# A nanobody against a biotin/lipoyl-containing protein from Pseudonocardia

The target, a Pseudonocardia biotin/lipoyl-containing protein or one domain of it: MAETPIRMPKLSMTMEEGEFADWLVAPGDTVTKGTPLAVVLTDKVEMEIESEVTGTVTRLTAAEGDVVPVGGPLGYVDATDEDGLGDLDDLLS

The starting nanobody: EVQLVESGGGLVQPGGSLRLSCAASGRTSGTLELGWFRQAPGKGRELVASILTATGIKYYPDSVEGRFTISRDNAKRMVYLQMNSLRAEDTAVYYCAALTLDPGGTSTYYWGQGTQVTVSS

Computed backbone of the complex, before any changes:
Amino acid sequence: MAETPIRMPKLSMTMEEGEFADWLVAPGDTVTKGTPLAVVLTDKVEMEIESEVTGTVTRLTAAEGDVVPVGGPLGYVDATDEDGLGDLDDLLS
Amino acid sequence: EVQLVESGGGLVQPGGSLRLSCAASGRTSGTLELGWFRQAPGKGRELVASILTATGIKYYPDSVEGRFTISRDNAKRMVYLQMNSLRAEDTAVYYCAALTLDPGGTSTYYWGQGTQVTVSS
């Protein structure tokens, strides 16, 4: 299982950490690149975090009010291997 | 991607003033904050002024507060840094920067090439 972390993005030039506000998805949900996943905030900015990948949400580790450093994980997506050609290689091997 | 070009650097005496300009072009949607950084020889890059694009809220570290002022002209896509009461420790290469949030949720800095400011008697 190759899980892709959902990470706290840098939302301002002085930001070192952000506050997690809310999840917009649940474990088991299918998401695509650009799907809104969560709301986070700093003392300057409130933003929606979007998925970087297509896949299935597996774990939501951050909760409302958690303070998470920039780059720290909030949750995880089991990214779909979109290289369907690689699956053909499995057939051959 | 955002393209940034700085100008206005030069040599100035202590106590003097300079105004730096930064012309922004290219795709500017998604830019969260515009700012000025500086880097002196042998030191890390340091934020000296910033402005949030949505709110206009400004930030200055203590080292320059009251001496430096960031401003922007949205119609001309320009960002300015007014530097007053310059000191020798302000000597550095000054970089214009844009912090941009990509559609996939990753933040990216875009940088200009830098403009040298030298404060010397």

The site comprises a target loop from Lys10 to Thr14, the nearby Lys44, Val45 and Met47, and Glu52. All three nanobody CDRs reach it, and framework residues Phe37 and Leu47 lie against target Met13. Numbering is sequential along each chain, with no antibody scheme.

All structures and binding changes here are computed, not measured. Each variant is compared with the parent sequence, the best design so far, which stays in place unless a variant improves on it. Substitutions are always in the binder.

## Around the target's methionine loop

Would leucine 32 to histidine, leucine 99 to tyrosine and tyrosine 109 to arginine change binding? Leu32 contacts target Leu11, while Leu99 and Tyr109 both meet target Lys10 and Met13. Yes, predicted binding is far weaker. No reliable complex emerges, perhaps because all three make a hydrophobic surface more polar.

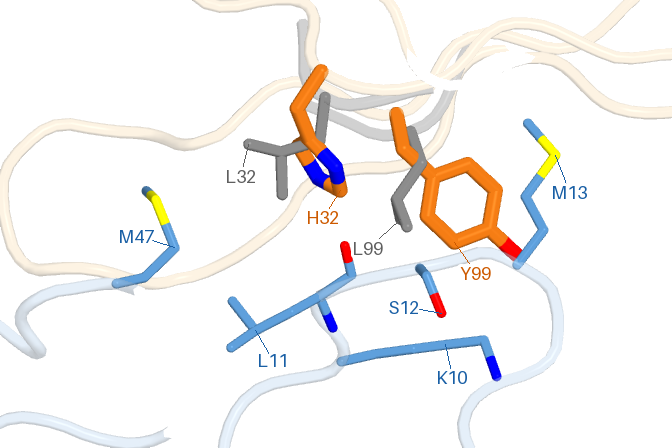
Tyr99 and His32 overlaid on the parent pose near target Leu11 and Met13, with old side chains gray, new ones orange and target residues blue. Dashes in these pictures mark polar contacts in a single prediction; the discussion ignores those that don't recur across predictions.

Is a variant with glycine 35 to isoleucine, leucine 99 to asparagine and serine 107 to tyrosine going to bind worse? Gly35 grazes target Met13, Leu99 lies against it, and Ser107 hydrogen-bonds to the target's Lys10 backbone. Yes, far worse in the prediction. Its placement is uncertain; crowding or a lost hydrophobic contact could be responsible.

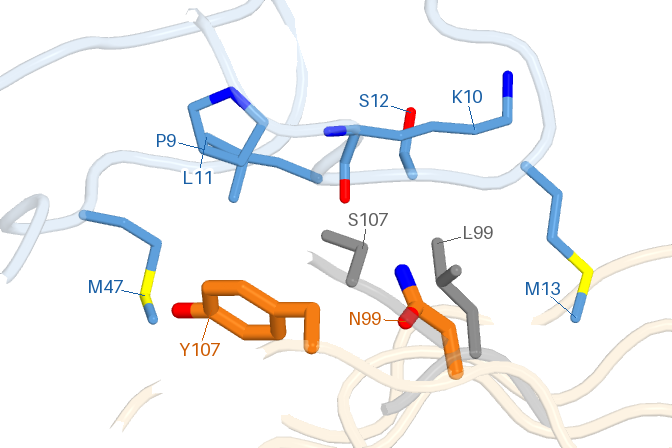
Asn99 and Tyr107 overlaid on the parent pose by target Lys10 and Met13.

Is alanine 97 to phenylalanine, with glycine 104 to histidine and serine 107 to methionine, worse than the parent? Ala97 skims target Met13, Gly104 skims target Glu50 to Glu52, and Ser107 holds target Lys10. Yes, it is computed to be much worse. With no dependable structure, excess bulk is only a guess.

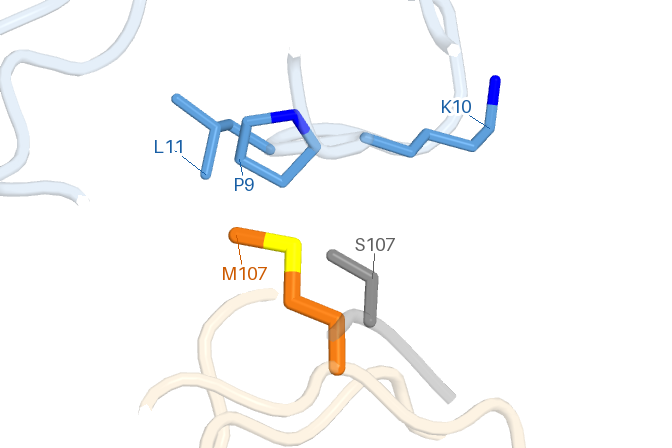
Met107 overlaid on the parent pose by target Pro9, Lys10 and Leu11.

Is complex formation favoured by glycine 35 to serine, leucine 99 to phenylalanine and threonine 106 to methionine? Gly35 and Leu99 border target Met13, and Thr106 hydrogen-bonds to target Glu52. It is predicted to be strongly disfavoured. The binder finds no settled position, possibly because Met13 has less room.

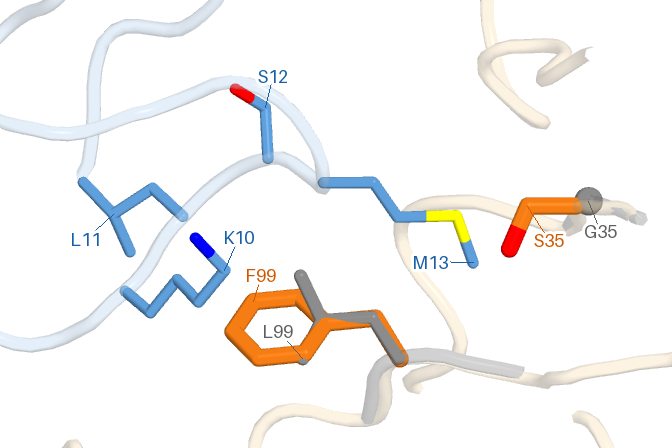
Phe99 and Ser35 overlaid on the parent pose near target Ser12 and Met13.

Would leucine 34 to isoleucine strengthen the grip? Leu34 only brushes target Met13. No, predicted binding stays roughly where it is, and the substitution is not kept. Ile34 makes the same marginal contact, as might be expected of a similar side chain.

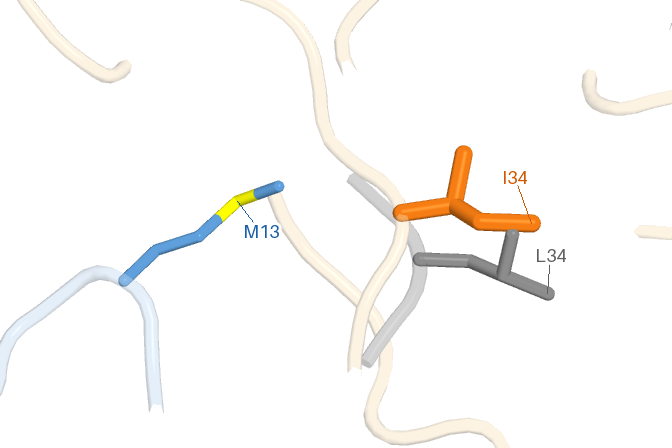
Leucine 34 to isoleucine beside target Met13.

Would glutamate 33 to glutamine make any difference? Glu33 rests against target Ser12 and Met13 and hydrogen-bonds to the Met13 backbone. Yes, modelled binding is far weaker, and the complex is no longer well defined. Glutamine keeps the shape but removes the charge, so the carboxylate probably matters as a strong acceptor for the backbone NH.

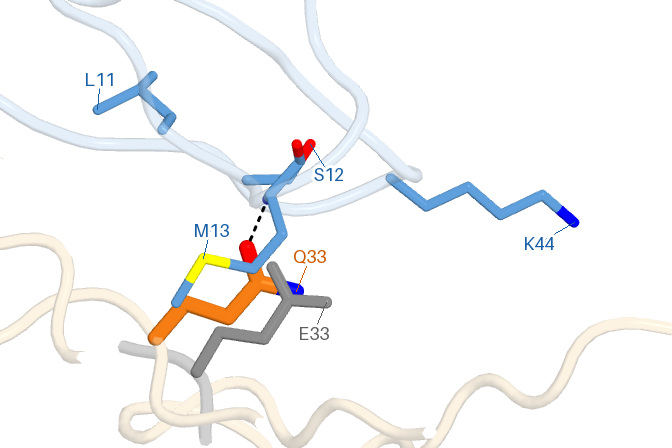
Glutamate 33 to glutamine near target Ser12, Met13 and Lys44.

Will leucine 34 to proline, leucine 101 to isoleucine and serine 107 to threonine bind worse? The old residues respectively brush target Met13, contact target Met47 and bond to target Lys10. Yes, far worse by prediction, with no trustworthy arrangement. Proline could distort the strand carrying Glu33, though this variant alone cannot assign blame.

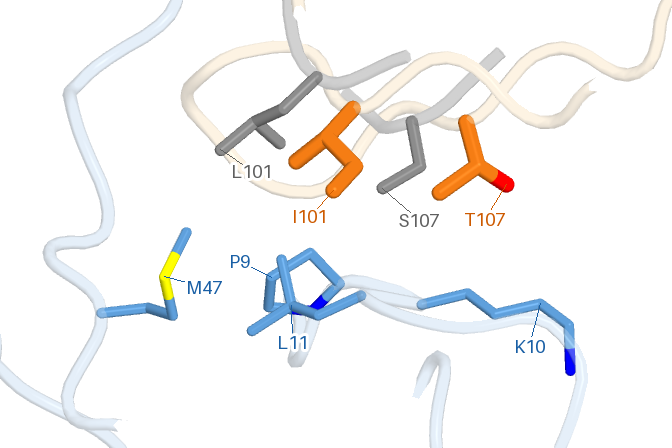
Ile101 and Thr107 near target Lys10, Leu11 and Met47.

## CDR3 along the target's strand, and neighbouring positions

Is glycine 105 to serine worse than the parent? Gly105 lightly touches target Pro9, Glu50 and Glu52. No, it is predicted to be better, and becomes the parent sequence. Ser105 nestles against target Ile49 and hydrogen-bonds to the target's Glu50 backbone, which likely fastens CDR3 to the strand's edge.

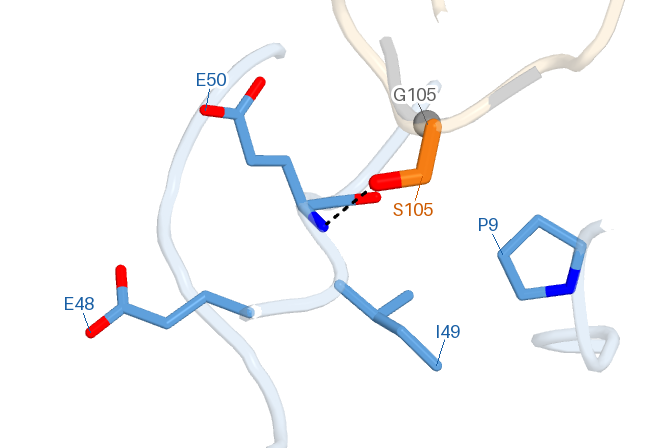
Glycine 105 to serine beside target Ile49 and Glu50.

Do glycine 35 to phenylalanine, tyrosine 59 to glutamine and glycine 104 to serine favour the complex? Tyr59 covers target Thr14, while Gly35 grazes target Met13 and Gly104 target Glu50 to Glu52. They heavily disfavour it in the model. No clear binding mode remains; a ring at 35 may not fit.

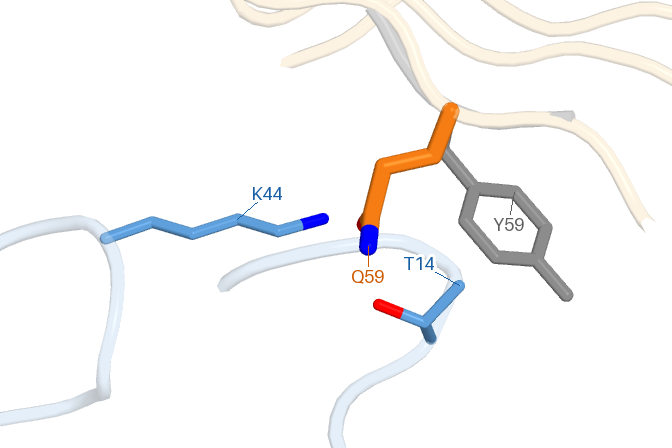
Gln59 overlaid on the parent pose near target Thr14 and Lys44.

Would glycine 35 to tryptophan, serine 105 to threonine and serine 107 to asparagine tighten binding? Gly35 borders target Met13, and the serines bond to the target backbone at Glu50 and Lys10. No, the predicted grip weakens greatly and the geometry is unresolved. Each replacement of Gly35 fares badly, suggesting little space, but none is tested alone.

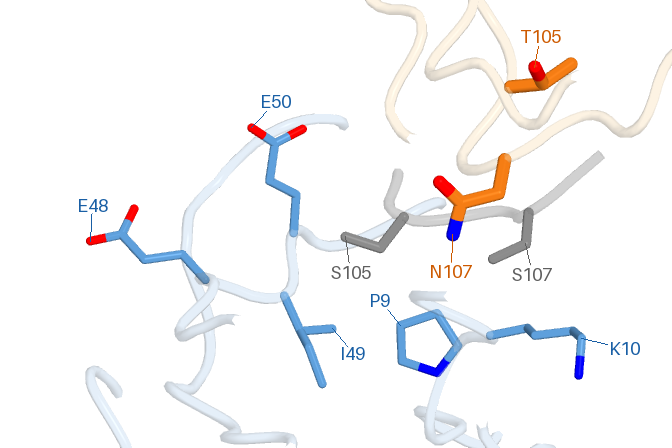
Thr105 and Asn107 overlaid on the parent pose by target Lys10 and Glu50.

Would leucine 52 to tryptophan, serine 105 to asparagine and tyrosine 109 to leucine alter binding? Leu52 meets target Lys44, Ser105 target Ile49 and Glu50, and Tyr109 target Lys10 and Met13. Yes, it is computed to be far weaker. Asn105 keeps the backbone bond, and Trp52 shifts to target Leu11, Ser12 and Val45. Leu109 loses target Lys10 and Thr106 its bond to target Glu52, losses that may outweigh the new contacts.

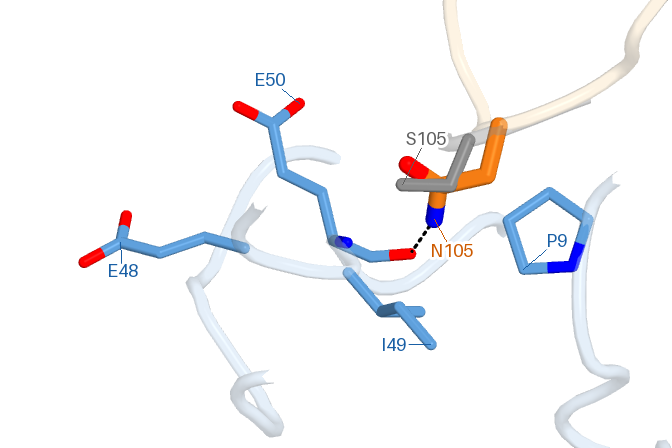
Serine 105 to asparagine by target Pro9, Ile49 and Glu50.

Is proline 103 to asparagine going to bind worse? Pro103 hardly reaches target Glu50. Yes, worse in the prediction. Ser105 gives up target Ile49 and the Glu50 backbone for a bond to target Glu52, and Leu101 loses a contact the parent makes with target Leu11. Proline's rigidity probably holds the loop in shape.

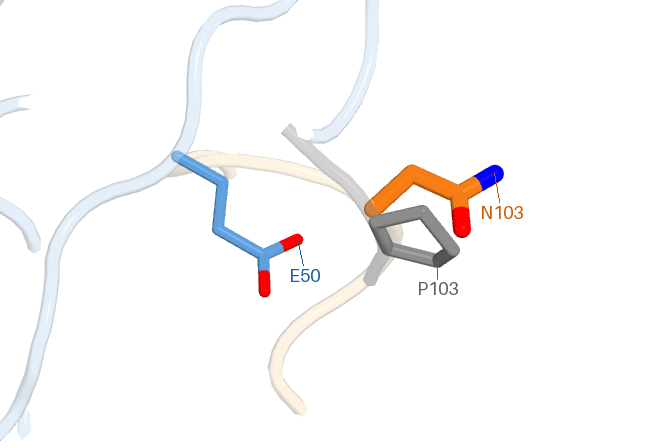
Proline 103 to asparagine near target Glu50.

Is leucine 32 to tyrosine with alanine 98 to isoleucine worse than the parent? Leu32 sits against target Leu11, and Ala98 skims target Met13. Yes, predicted binding is much worse. The model cannot place the binder reliably, and either larger side chain might obstruct the target loop.

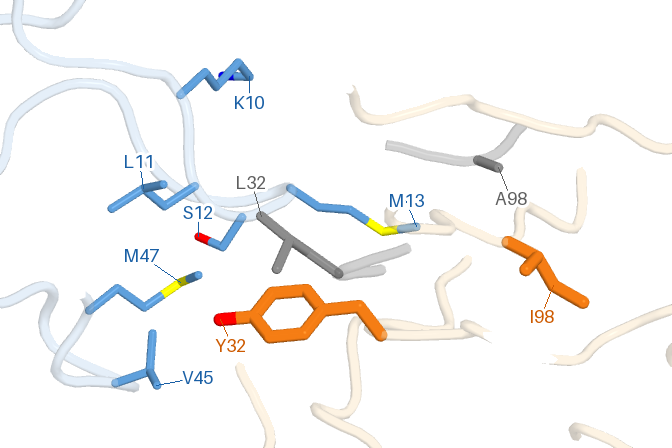
Tyr32 and Ile98 near target Leu11 and Met13.

Is the complex favoured by glycine 104 to asparagine and serine 105 to arginine? Gly104 skirts target Glu50 to Glu52, and Ser105 engages target Ile49 and the Glu50 backbone. It is strongly disfavoured in the prediction. Arg105 forms a salt bridge with target Glu50, but both serine contacts vanish, and Leu101 leaves target Leu11. An exposed charge pair seems a poor substitute for a close fit.

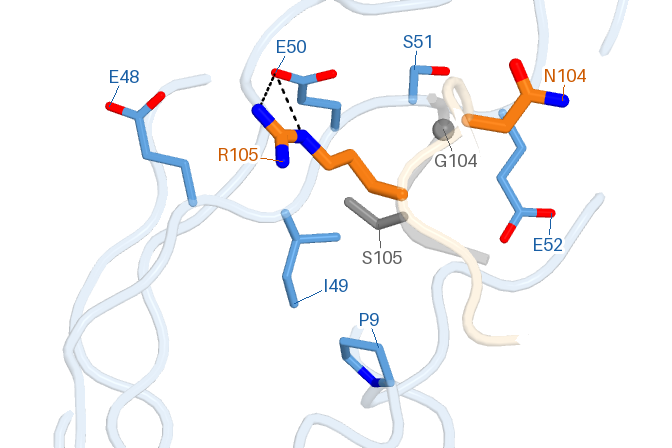
Arg105 and Asn104 beside target Ile49, Glu50 and Glu52.

## CDR2 and the rim of the site

Would leucine 52 to glycine, tyrosine 59 to histidine and leucine 101 to phenylalanine strengthen the grip? These positions contact target Lys44, target Thr14, and target Leu11 and Met47, respectively. No, the modelled grip weakens. His59 keeps its partner, but Gly52 makes no steady contact and Phe101 retains only target Leu11. Ser105 and Thr106 lose their hydrogen bonds, suggesting that CDR3 shifts.

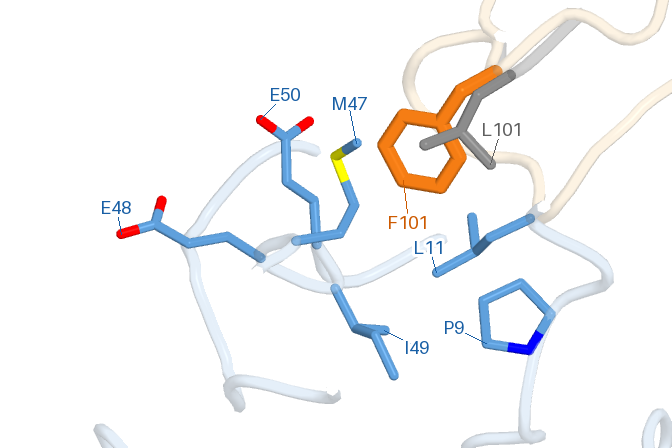
Leucine 101 to phenylalanine near target Leu11 and Met47.

Would leucine 52 to phenylalanine, threonine 53 to serine and threonine 106 to isoleucine change binding? Leu52 touches target Lys44, Thr53 has no lasting contact, and Thr106 bonds to target Glu52. Yes, predicted binding is stronger, and all three enter the parent sequence. Phe52 spans target Ser12, Lys44 and Val45, Ile106 leans on target Glu52, and Ser53 remains uninvolved. Glu33 gains a salt bridge to target Lys44. Fuller packing may help, though no substitution is isolated.

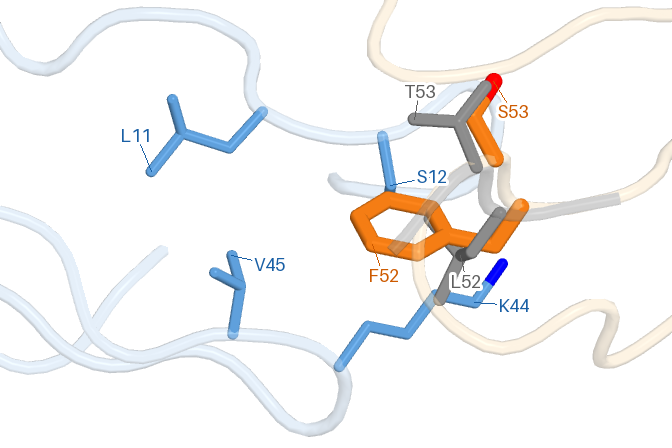
Phe52 and Ser53 near target Ser12, Lys44 and Val45.

Will leucine 32 to tryptophan with serine 107 to glutamate bind worse? Leu32 adjoins target Leu11, and Ser107 bonds to the target's Lys10 backbone. Yes, far worse as modelled, with no convincing complex. Tryptophan may be too large, and glutamate cannot donate a hydrogen bond as a hydroxyl can.

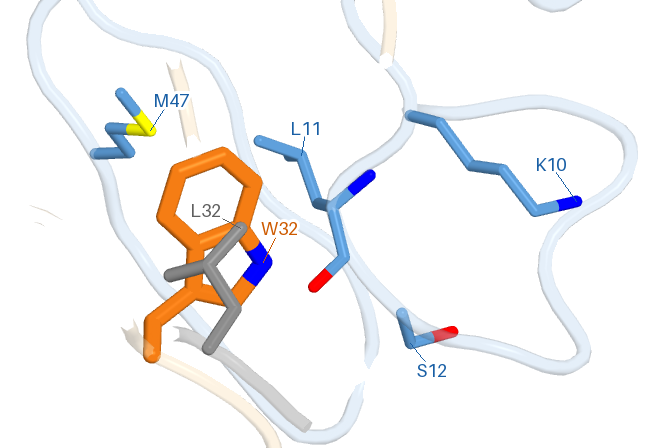
Leucine 32 to tryptophan near target Leu11 and Met47.

Is leucine 101 to isoleucine with serine 107 to threonine worse than the parent? Leu101 contacts target Leu11 and Met47, and Ser107 holds target Lys10. No, it is predicted to be better, and both are carried forward. Thr107 keeps the backbone bond, but Ile101 only grazes its partners and Leu99 loses target Lys10, so contacts do not explain the gain. The pair's earlier setback now points to Pro34, although the parent differed then.

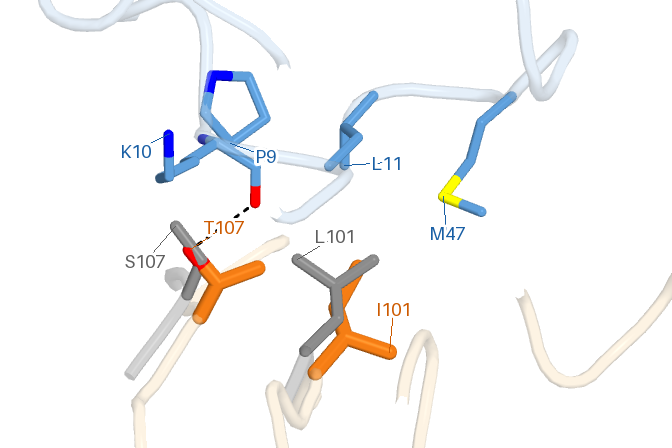
Thr107 and Ile101 beside target Lys10, Leu11 and Met47.

Do glutamate 33 to leucine and threonine 55 to tryptophan favour the complex? Glu33 bonds to the target's Met13 backbone and pairs with target Lys44, which Thr55 brushes. They are predicted to disfavour it greatly, leaving the pose in doubt. Losing the carboxylate is the likely cause, as with glutamine, though Trp55 may contribute.

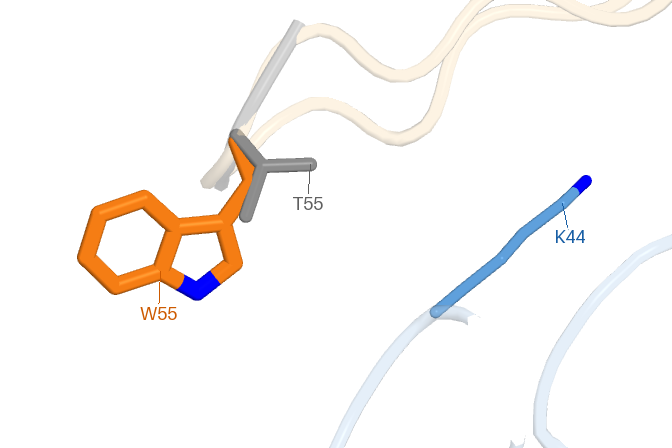
Trp55 overlaid on the parent pose near target Lys44.

## What this target wants

The best design carries Phe52, Ser53, Ile101, Ser105, Ile106 and Thr107. It has a confidently modelled interface and is predicted to bind far better than the start.

Its sequence: EVQLVESGGGLVQPGGSLRLSCAASGRTSGTLELGWFRQAPGKGRELVASIFSATGIKYYPDSVEGRFTISRDNAKRMVYLQMNSLRAEDTAVYYCAALTIDPGSITTYYWGQGTQVTVSS

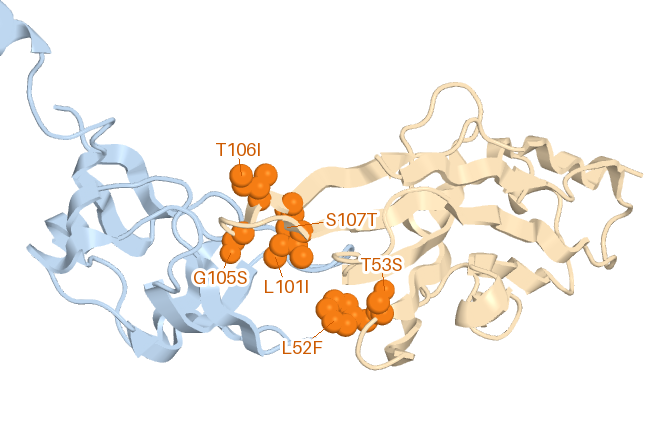
The final complex, target pale blue and binder pale orange, with side chains that differ from the start as orange spheres.

The predictions favour surrounding target Met13 with the binder's hydrophobic Phe37, Leu47, Leu99 and Tyr109, while Glu33 engages its backbone and target Lys44. On the flanks, binder Leu32 meets target Leu11, Tyr59 covers target Thr14, and Phe52 lies across target Lys44 and Val45. In CDR3, they favour small hydroxyl side chains at 105 and 107, residues that bond to the target backbone at Glu50 and Lys10, with Pro103 apparently shaping the loop.

The clearest things to avoid are removing the charge at binder position 33 and replacing Pro103. Rings at 32, any side chain at 35 or 104, proline at 34, polar or aromatic residues at 99, and larger residues at 105 or beyond threonine's size at 107 also accompany weaker predicted binding, though only in combination with other substitutions.